# Nanobody replacements against a DUF2513 protein

The target is a DUF2513 domain-containing protein from Enterobacterales.

Target sequence: MKVDSEIIQTILVTLRDCFPHALLSEGYSNLLSKHDEDILDGHLIYLSQKGLITLPAKYNYFDDYGDQIPKPVRGQGRWAFEVKDTFITCHGIDYLADQGV

Starting nanobody, numbered sequentially along the chain: QVQLQESGGGLVQAGGSLRLSCAASGRTFSIFNTGWYRQAPGKEREFVATILYDGRINYADSVKGRFTISRDNAKNTVYLQMNSLKPEDTAVYYCAAGKFFSDDGGTDEEDYHYWGQGTQVTVSS

All structures and binding outcomes here are computed predictions, and none comes from an experiment.

## Tyrosine in place of Asn33, arginine in place of Lys99

The nanobody's Asn33, in CDR1, has no steady contact. Its Lys99, in CDR3, forms salt bridges with target Glu37 and Asp41, hydrogen-bonds to Tyr28 and lies against Phe81. Predicted affinity is lower for this mutant, and no reliable pose emerges to show which replacement is responsible. The starting design remains the current lead, the parent of each mutant until one improves on it.

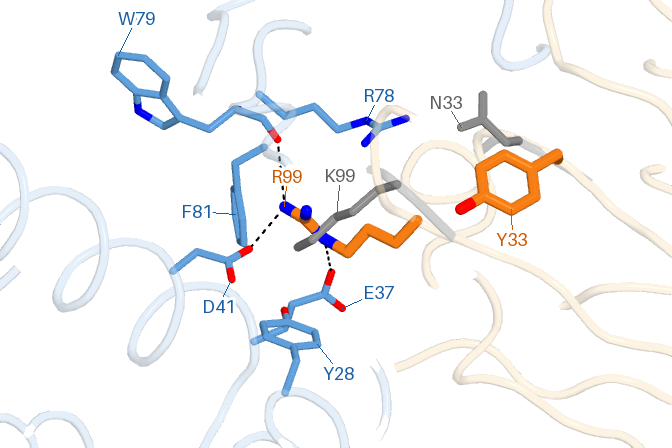
Arginine in place of Lys99 and tyrosine in place of Asn33, with old side chains gray, new ones orange, and target residues including Tyr28, Glu37 and Asp41 blue. Throughout, dashed lines are the polar contacts of just the one model drawn; the discussion ignores those that don't recur across predictions.

## Arginine in place of Lys99, glutamine in place of Tyr112

Lys99 pairs with the target's acidic helix, while Tyr112, also in CDR3, bonds through its backbone to target Ser25. Predicted affinity decreases. The pose is uncertain, but conserving the positive charge is evidently not enough in this combination.

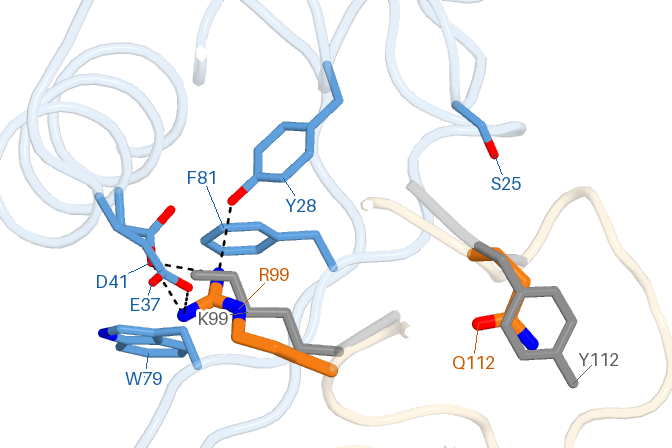
Arginine in place of Lys99 and glutamine in place of Tyr112, with target Ser25, Glu37 and Asp41.

## Histidine in place of Phe101, tyrosine in place of Ser102

In CDR3, Phe101 rests against target Pro56 to Lys58 and Ala80 to Glu82, while Ser102 grazes target Glu82 and Lys84. The mutant has lower predicted affinity and no dependable pose. Histidine, being smaller and more polar, may cover this surface poorly, though the added tyrosine could also interfere.

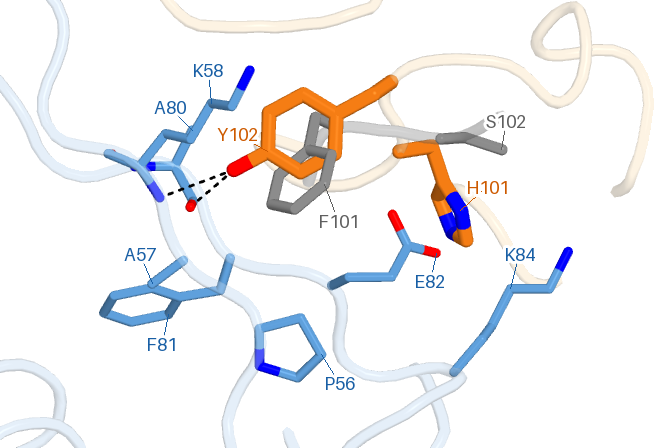
Histidine in place of Phe101 and tyrosine in place of Ser102, with target Pro56, Phe81, Glu82 and Lys84.

## Leucine in place of Tyr53, tyrosine in place of Lys99

Tyr53, in CDR2, leans on target Asn60 and Phe62, and Lys99 pairs with target Glu37 and Asp41. Predicted affinity decreases, and the binding geometry is unresolved. Losing the lysine's charge is a plausible cause, since tyrosine cannot make those salt bridges.

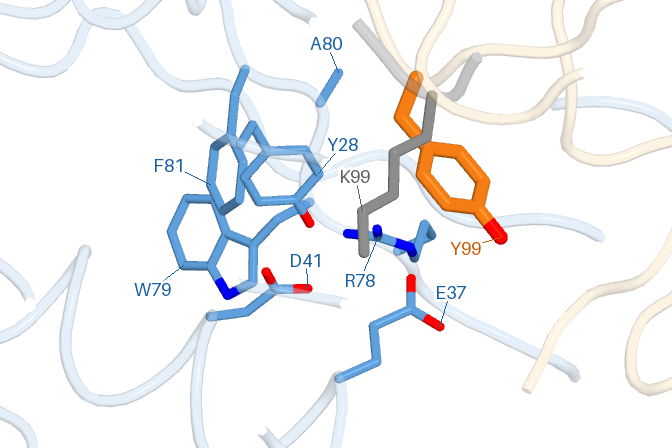
Tyrosine in place of Lys99, with target Tyr28, Glu37, Asp41 and Phe81.

## Isoleucine in place of Leu52, arginine in place of Lys99

Leu52, in CDR2, has no lasting contact, whereas Lys99 reaches the acidic helix and target Tyr28 and Phe81. Predicted affinity is essentially unchanged, so the current lead stays.

Arg99 keeps the salt bridges and trades the aromatic contacts for a hydrogen bond to the backbone of target Trp79. CDR1 contacts also shift: binder Phe32 meets target Phe62 as binder Ile31 leaves it. Arginine thus seems tolerable in this pairing, without offering an advantage.

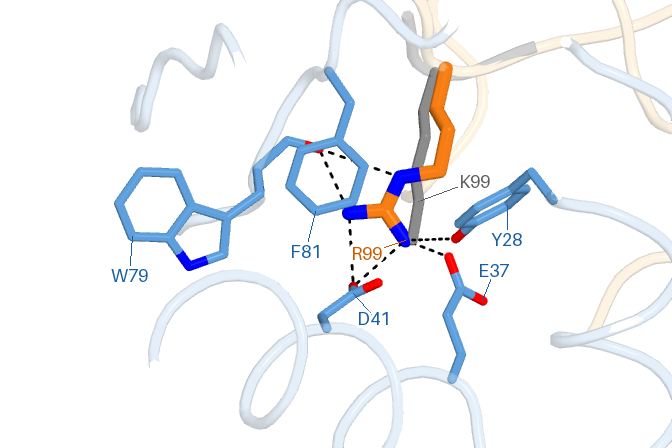
Arginine in place of Lys99, with target Glu37, Asp41 and Trp79.

## Methionine in place of Phe100, arginine in place of Phe101

These CDR3 rings lie along the target's strands, Phe100 against target Phe81 and Val83, and Phe101 around target Ala57 and Ala80. Replacing both gives lower predicted affinity. No trustworthy pose results, but flexible side chains probably pack less well here, and arginine brings positive charge toward target Lys58.

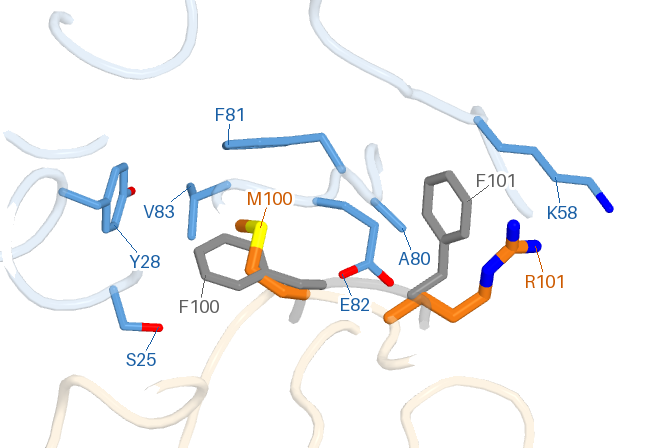
Methionine in place of Phe100 and arginine in place of Phe101, with target Lys58, Phe81 and Val83.

## Tryptophan in place of Ser102, asparagine in place of His113

Ser102 only brushes the target. His113, in CDR3, sits against target Tyr28 and bonds through its backbone to target Ser29. Predicted affinity decreases, with no clear pose. Tryptophan may be too bulky, or asparagine may offer Tyr28 too little surface.

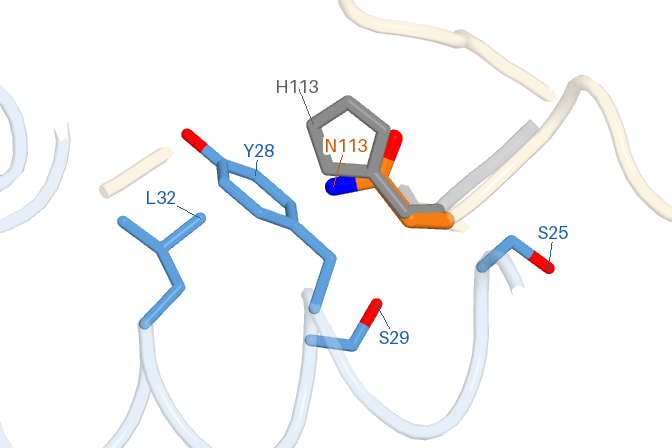
Asparagine in place of His113, with target Tyr28, Ser29 and Leu32.

## Phenylalanine in place of Arg27, histidine in place of Phe101

Arg27, in CDR1, forms salt bridges with target Glu37 and Asp38, although it lies near the like-charged target Arg78. Phe101 covers the strand surface. Here predicted affinity is lower, and the nanobody cannot be placed reliably. Lost charge pairing and poorer hydrophobic packing could each contribute.

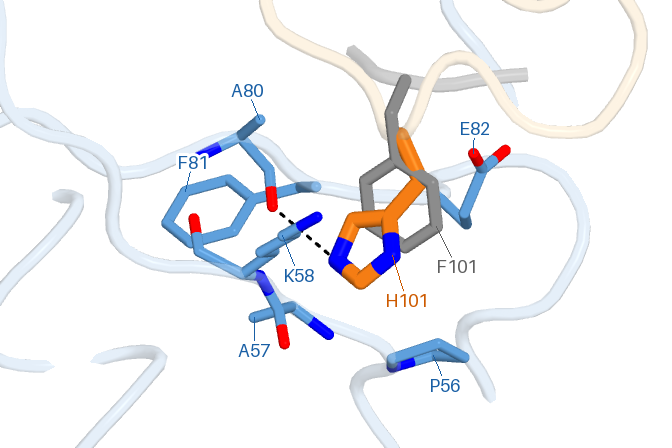
Histidine in place of Phe101, with target Pro56 to Lys58 and Ala80 to Glu82.

## Threonine in place of Lys99, glutamine in place of Ser102

Lys99 engages target Glu37 and Asp41, while Ser102 skims target Glu82 and Lys84. The pair decreases predicted affinity and leaves the pose in doubt. Short, neutral threonine is unlikely to replace the lysine's reach or charge, though its effect is not isolated.

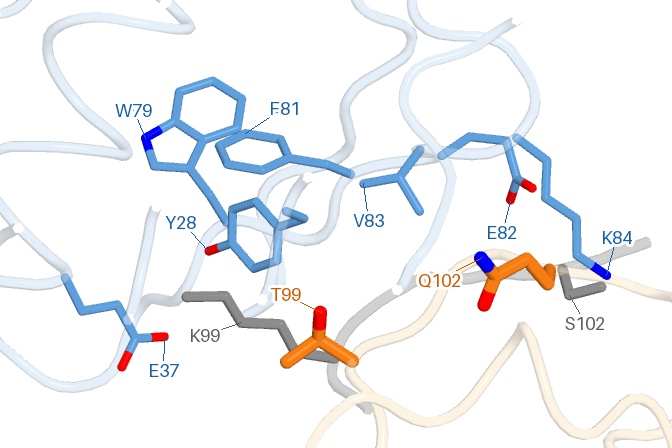
Threonine in place of Lys99 and glutamine in place of Ser102, with target Tyr28, Glu37, Glu82 and Lys84.

## Isoleucine in place of Ser30, arginine in place of Phe101

Ser30, in CDR1, touches target Gly66 in a loop, and Phe101 lies on the strands. Predicted affinity is lower, without a settled pose. Every mutant lacking Phe101 fares worse whatever accompanies it, which suggests that this ring matters.

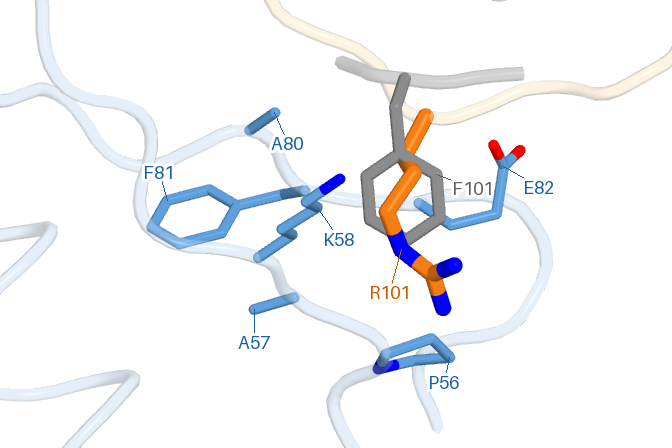
Arginine in place of Phe101, with target Pro56, Lys58, Phe81 and Glu82.

## Lysine in place of Ser30, asparagine in place of Tyr53

Ser30 contacts target Gly66, and Tyr53 contacts target Asn60 and Phe62. Predicted affinity increases, and this mutant becomes the current lead.

Lys30 still touches target Gly66. Asn53 keeps target Phe62, adds packing with target Gln68, and forms a backbone-to-backbone hydrogen bond with it. Elsewhere, binder Arg71 gains a salt bridge to target Asp67, and binder Arg27 is no longer close to target Arg78, though it loses its packing against Glu37. A compact polar residue at 53 may let the backbones meet, but either replacement could supply the gain.

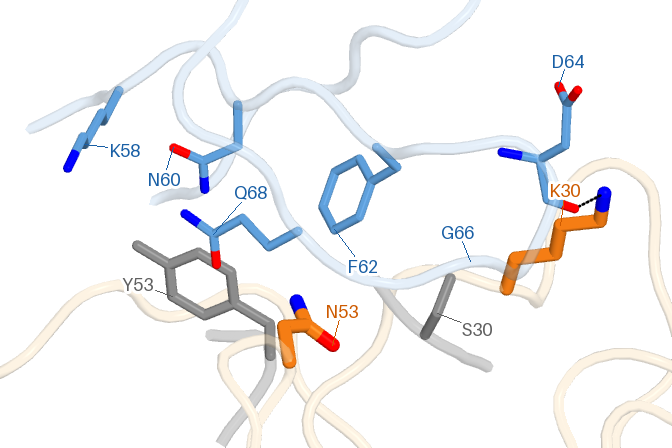
Asparagine in place of Tyr53 and lysine in place of Ser30, with target Asn60, Phe62, Gly66 and Gln68.

## Serine in place of Phe29, tyrosine in place of His113

The binder's Phe29, in CDR1, has no stable contact, while His113 meets target Tyr28 and Ser29. Predicted affinity is higher, and both replacements join the current lead.

Tyr113 preserves the histidine's contacts and extends to target Leu32, and binder Glu110 gains packing against target Lys84. The larger ring plausibly covers more of the helix's hydrophobic face. The new serine makes no steady contact, but an indirect contribution remains possible.

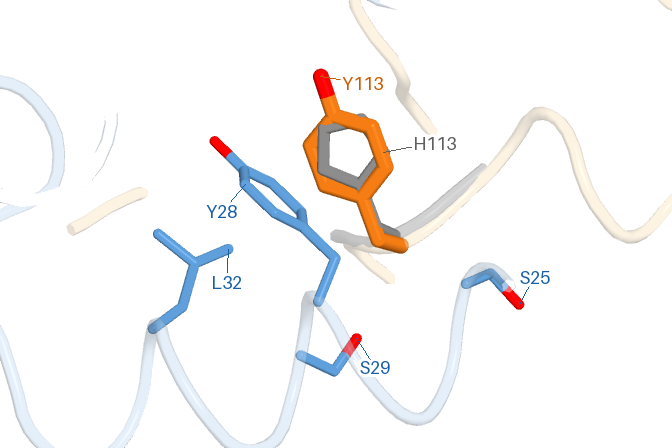
Tyrosine in place of His113, with target Tyr28, Ser29 and Leu32.

## Tryptophan in place of Asn53, histidine in place of Tyr113

Asn53 touches target Phe62 and bonds to the Gln68 backbone, while Tyr113 spans target Tyr28 and Leu32. Predicted affinity decreases sharply, and no convincing pose remains. Histidine probably gives up the Leu32 contact, and tryptophan may hold the backbones apart.

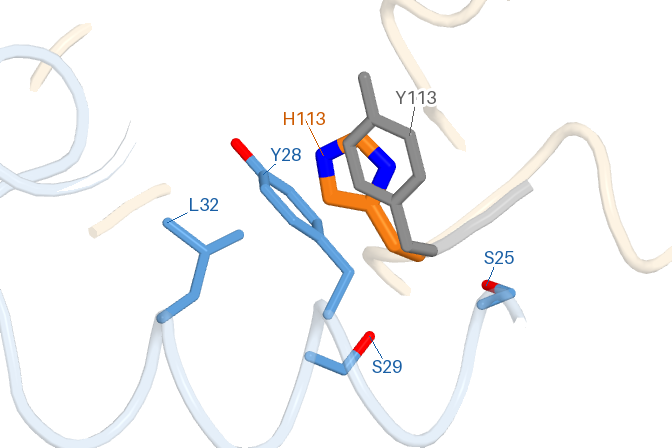
Histidine in place of Tyr113, with target Tyr28, Ser29 and Leu32.

## Glutamine in place of Ile31, threonine in place of Tyr112

In the current lead, Ile31 of CDR1 has only marginal contact with target Arg78, as does Tyr112 with target Ser25. Predicted affinity is far lower, and the pose is uncertain. Such light contacts do not explain the loss, so these residues may instead support the nanobody's loop shapes.

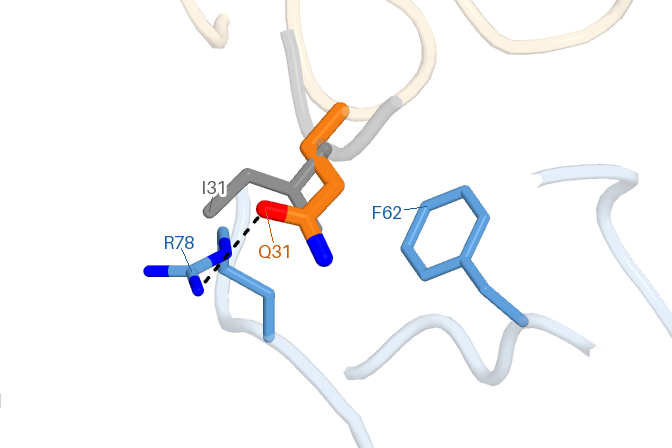
Glutamine in place of Ile31, with target Phe62 and Arg78.

## Isoleucine in place of Asn53, tryptophan in place of Glu110

Asn53 meets target Phe62 and Gln68. Glu110, in CDR3, hydrogen-bonds to the side chain and backbone of target Ser25 and lies against Lys84. A large decrease in predicted affinity follows.

Ile53 retains target Phe62 but loses the Gln68 bond, and Trp110 keeps only a bond from its own backbone to target Ser25. Binder Arg71 also loses its salt bridge. New contacts, including binder Lys30 with target Asp38, apparently cannot offset the lost polar interactions.

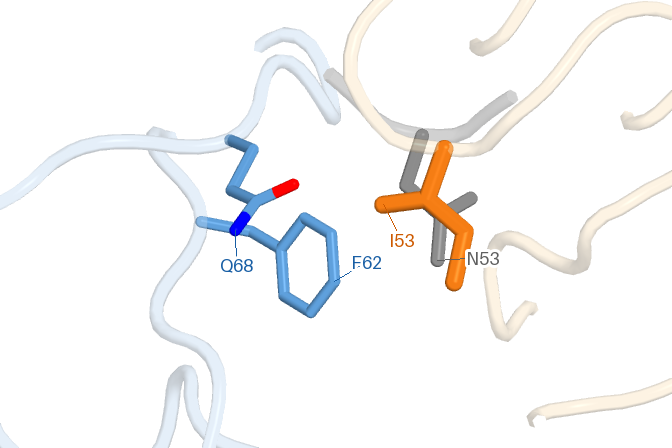
Isoleucine in place of Asn53, with target Phe62 and Gln68.

## Leucine in place of Tyr112, tryptophan in place of Tyr114

Near the end of CDR3, Tyr112 grazes target Ser25, while Tyr114 rests on target Leu32 and Glu37 and hydrogen-bonds to the latter. The mutant's predicted affinity is much lower, with no dependable pose. Tryptophan may fail to reproduce that hydrogen bond, although every mutant lacking Tyr112 also loses ground.

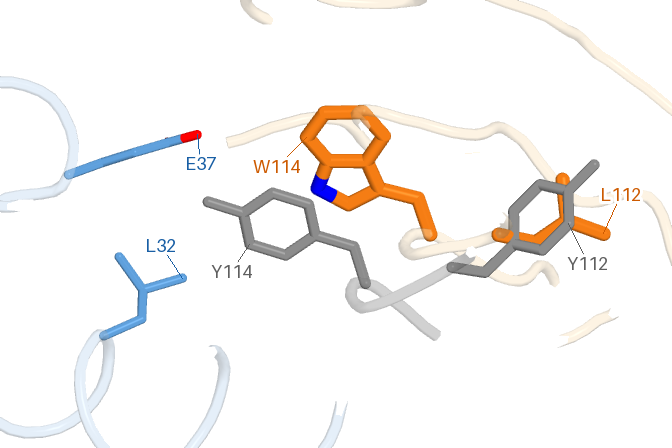
Tryptophan in place of Tyr114 and leucine in place of Tyr112, with target Leu32 and Glu37.

## Arginine in place of Lys99, histidine in place of Tyr113

Besides its salt bridges, Lys99 now pairs its backbone with that of target Phe81. Tyr113 covers target Tyr28 and Leu32. Predicted affinity decreases greatly, and the geometry is unresolved. Both mutants that restore His113 do much worse, which supports tyrosine here, though neither tests it alone.

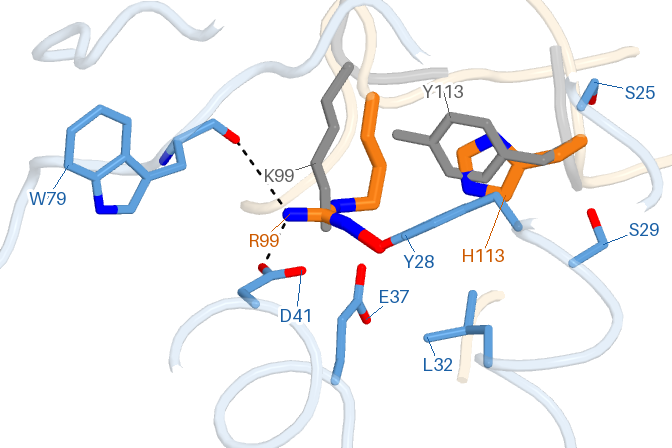
Arginine in place of Lys99 and histidine in place of Tyr113, with target Tyr28, Leu32, Glu37 and Asp41.

## Asparagine in place of Thr34, serine in place of Thr107

Neither Thr34 in CDR1 nor Thr107 in CDR3 contacts the target consistently. Predicted affinity increases, making this mutant the current lead. The new residues also lack steady contacts, and binder Arg71 loses its salt bridge to target Asp67. The contacts leave the gain unexplained, although an effect on loop conformation is possible.

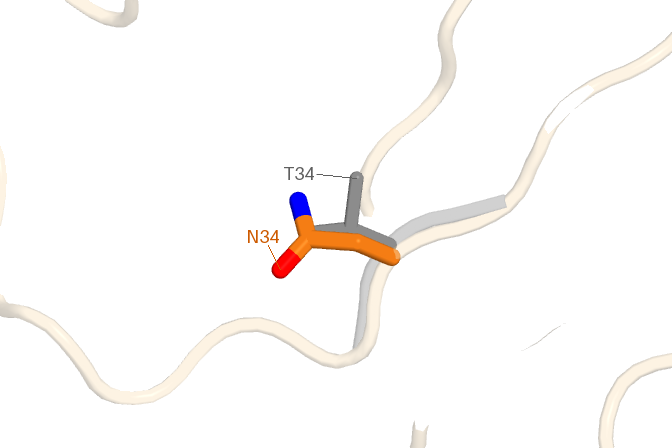
Asparagine in place of Thr34, with no target residue near enough to show.

## Asparagine in place of Asp54, methionine in place of Phe100

Asp54, in CDR2, brushes target Gln68, and Phe100 now only skims target Ala80 to Glu82. Predicted affinity is far lower, so neither replacement is kept.

Asn54 settles against target Gln68, while Met100 remains in light contact. In CDR1, binder Ile31 loses target Phe62 and Arg78 as binder Lys30 gains target Glu37 and Asp38. This rearrangement hints that one or both original residues help organize the loops.

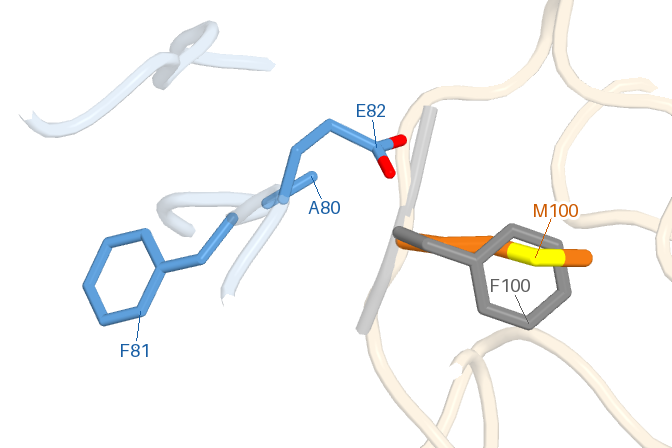
Methionine in place of Phe100, with target Ala80, Phe81 and Glu82.

## The final design and what the target favors

The best design carries Ser29, Lys30, Asn34, Asn53, Ser107 and Tyr113. Its predicted affinity is far higher than the starting nanobody's, and its interface is modelled with confidence.

Final sequence: QVQLQESGGGLVQAGGSLRLSCAASGRTSKIFNNGWYRQAPGKEREFVATILNDGRINYADSVKGRFTISRDNAKNTVYLQMNSLKPEDTAVYYCAAGKFFSDDGGSDEEDYYYWGQGTQVTVSS

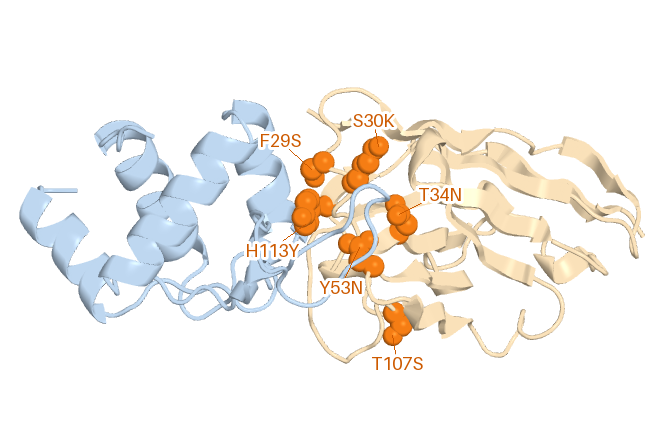
The final complex, with the target pale blue, the nanobody pale orange, and side chains that differ from the start as orange spheres.

The predictions favor complementary charge in two regions. Binder Lys99 pairs with target Glu37 and Asp41, and binder Arg27 with target Asp36 and Asp38. Binder Asp104, Asp108 and Asp111, which were never varied, pair with target Lys84.

They also favor aromatic packing, with binder Phe101 on the target's strands and binder Tyr113 and Tyr114 around target Leu32. Polar residues are preferred at binder Asn53, whose backbone bonds to target Gln68, and at binder Glu110, which bonds to target Ser25.

The predictions argue against a neutral residue at binder position 99, histidine or arginine at 101, and hydrophobic replacements at 53 or 110. Arginine at 99 shows no benefit. Binder Ile31, Asp54, Phe100 and Tyr112 seem worth keeping even where their contacts look slight. Because all replacements come in pairs, each single-position preference remains an inference.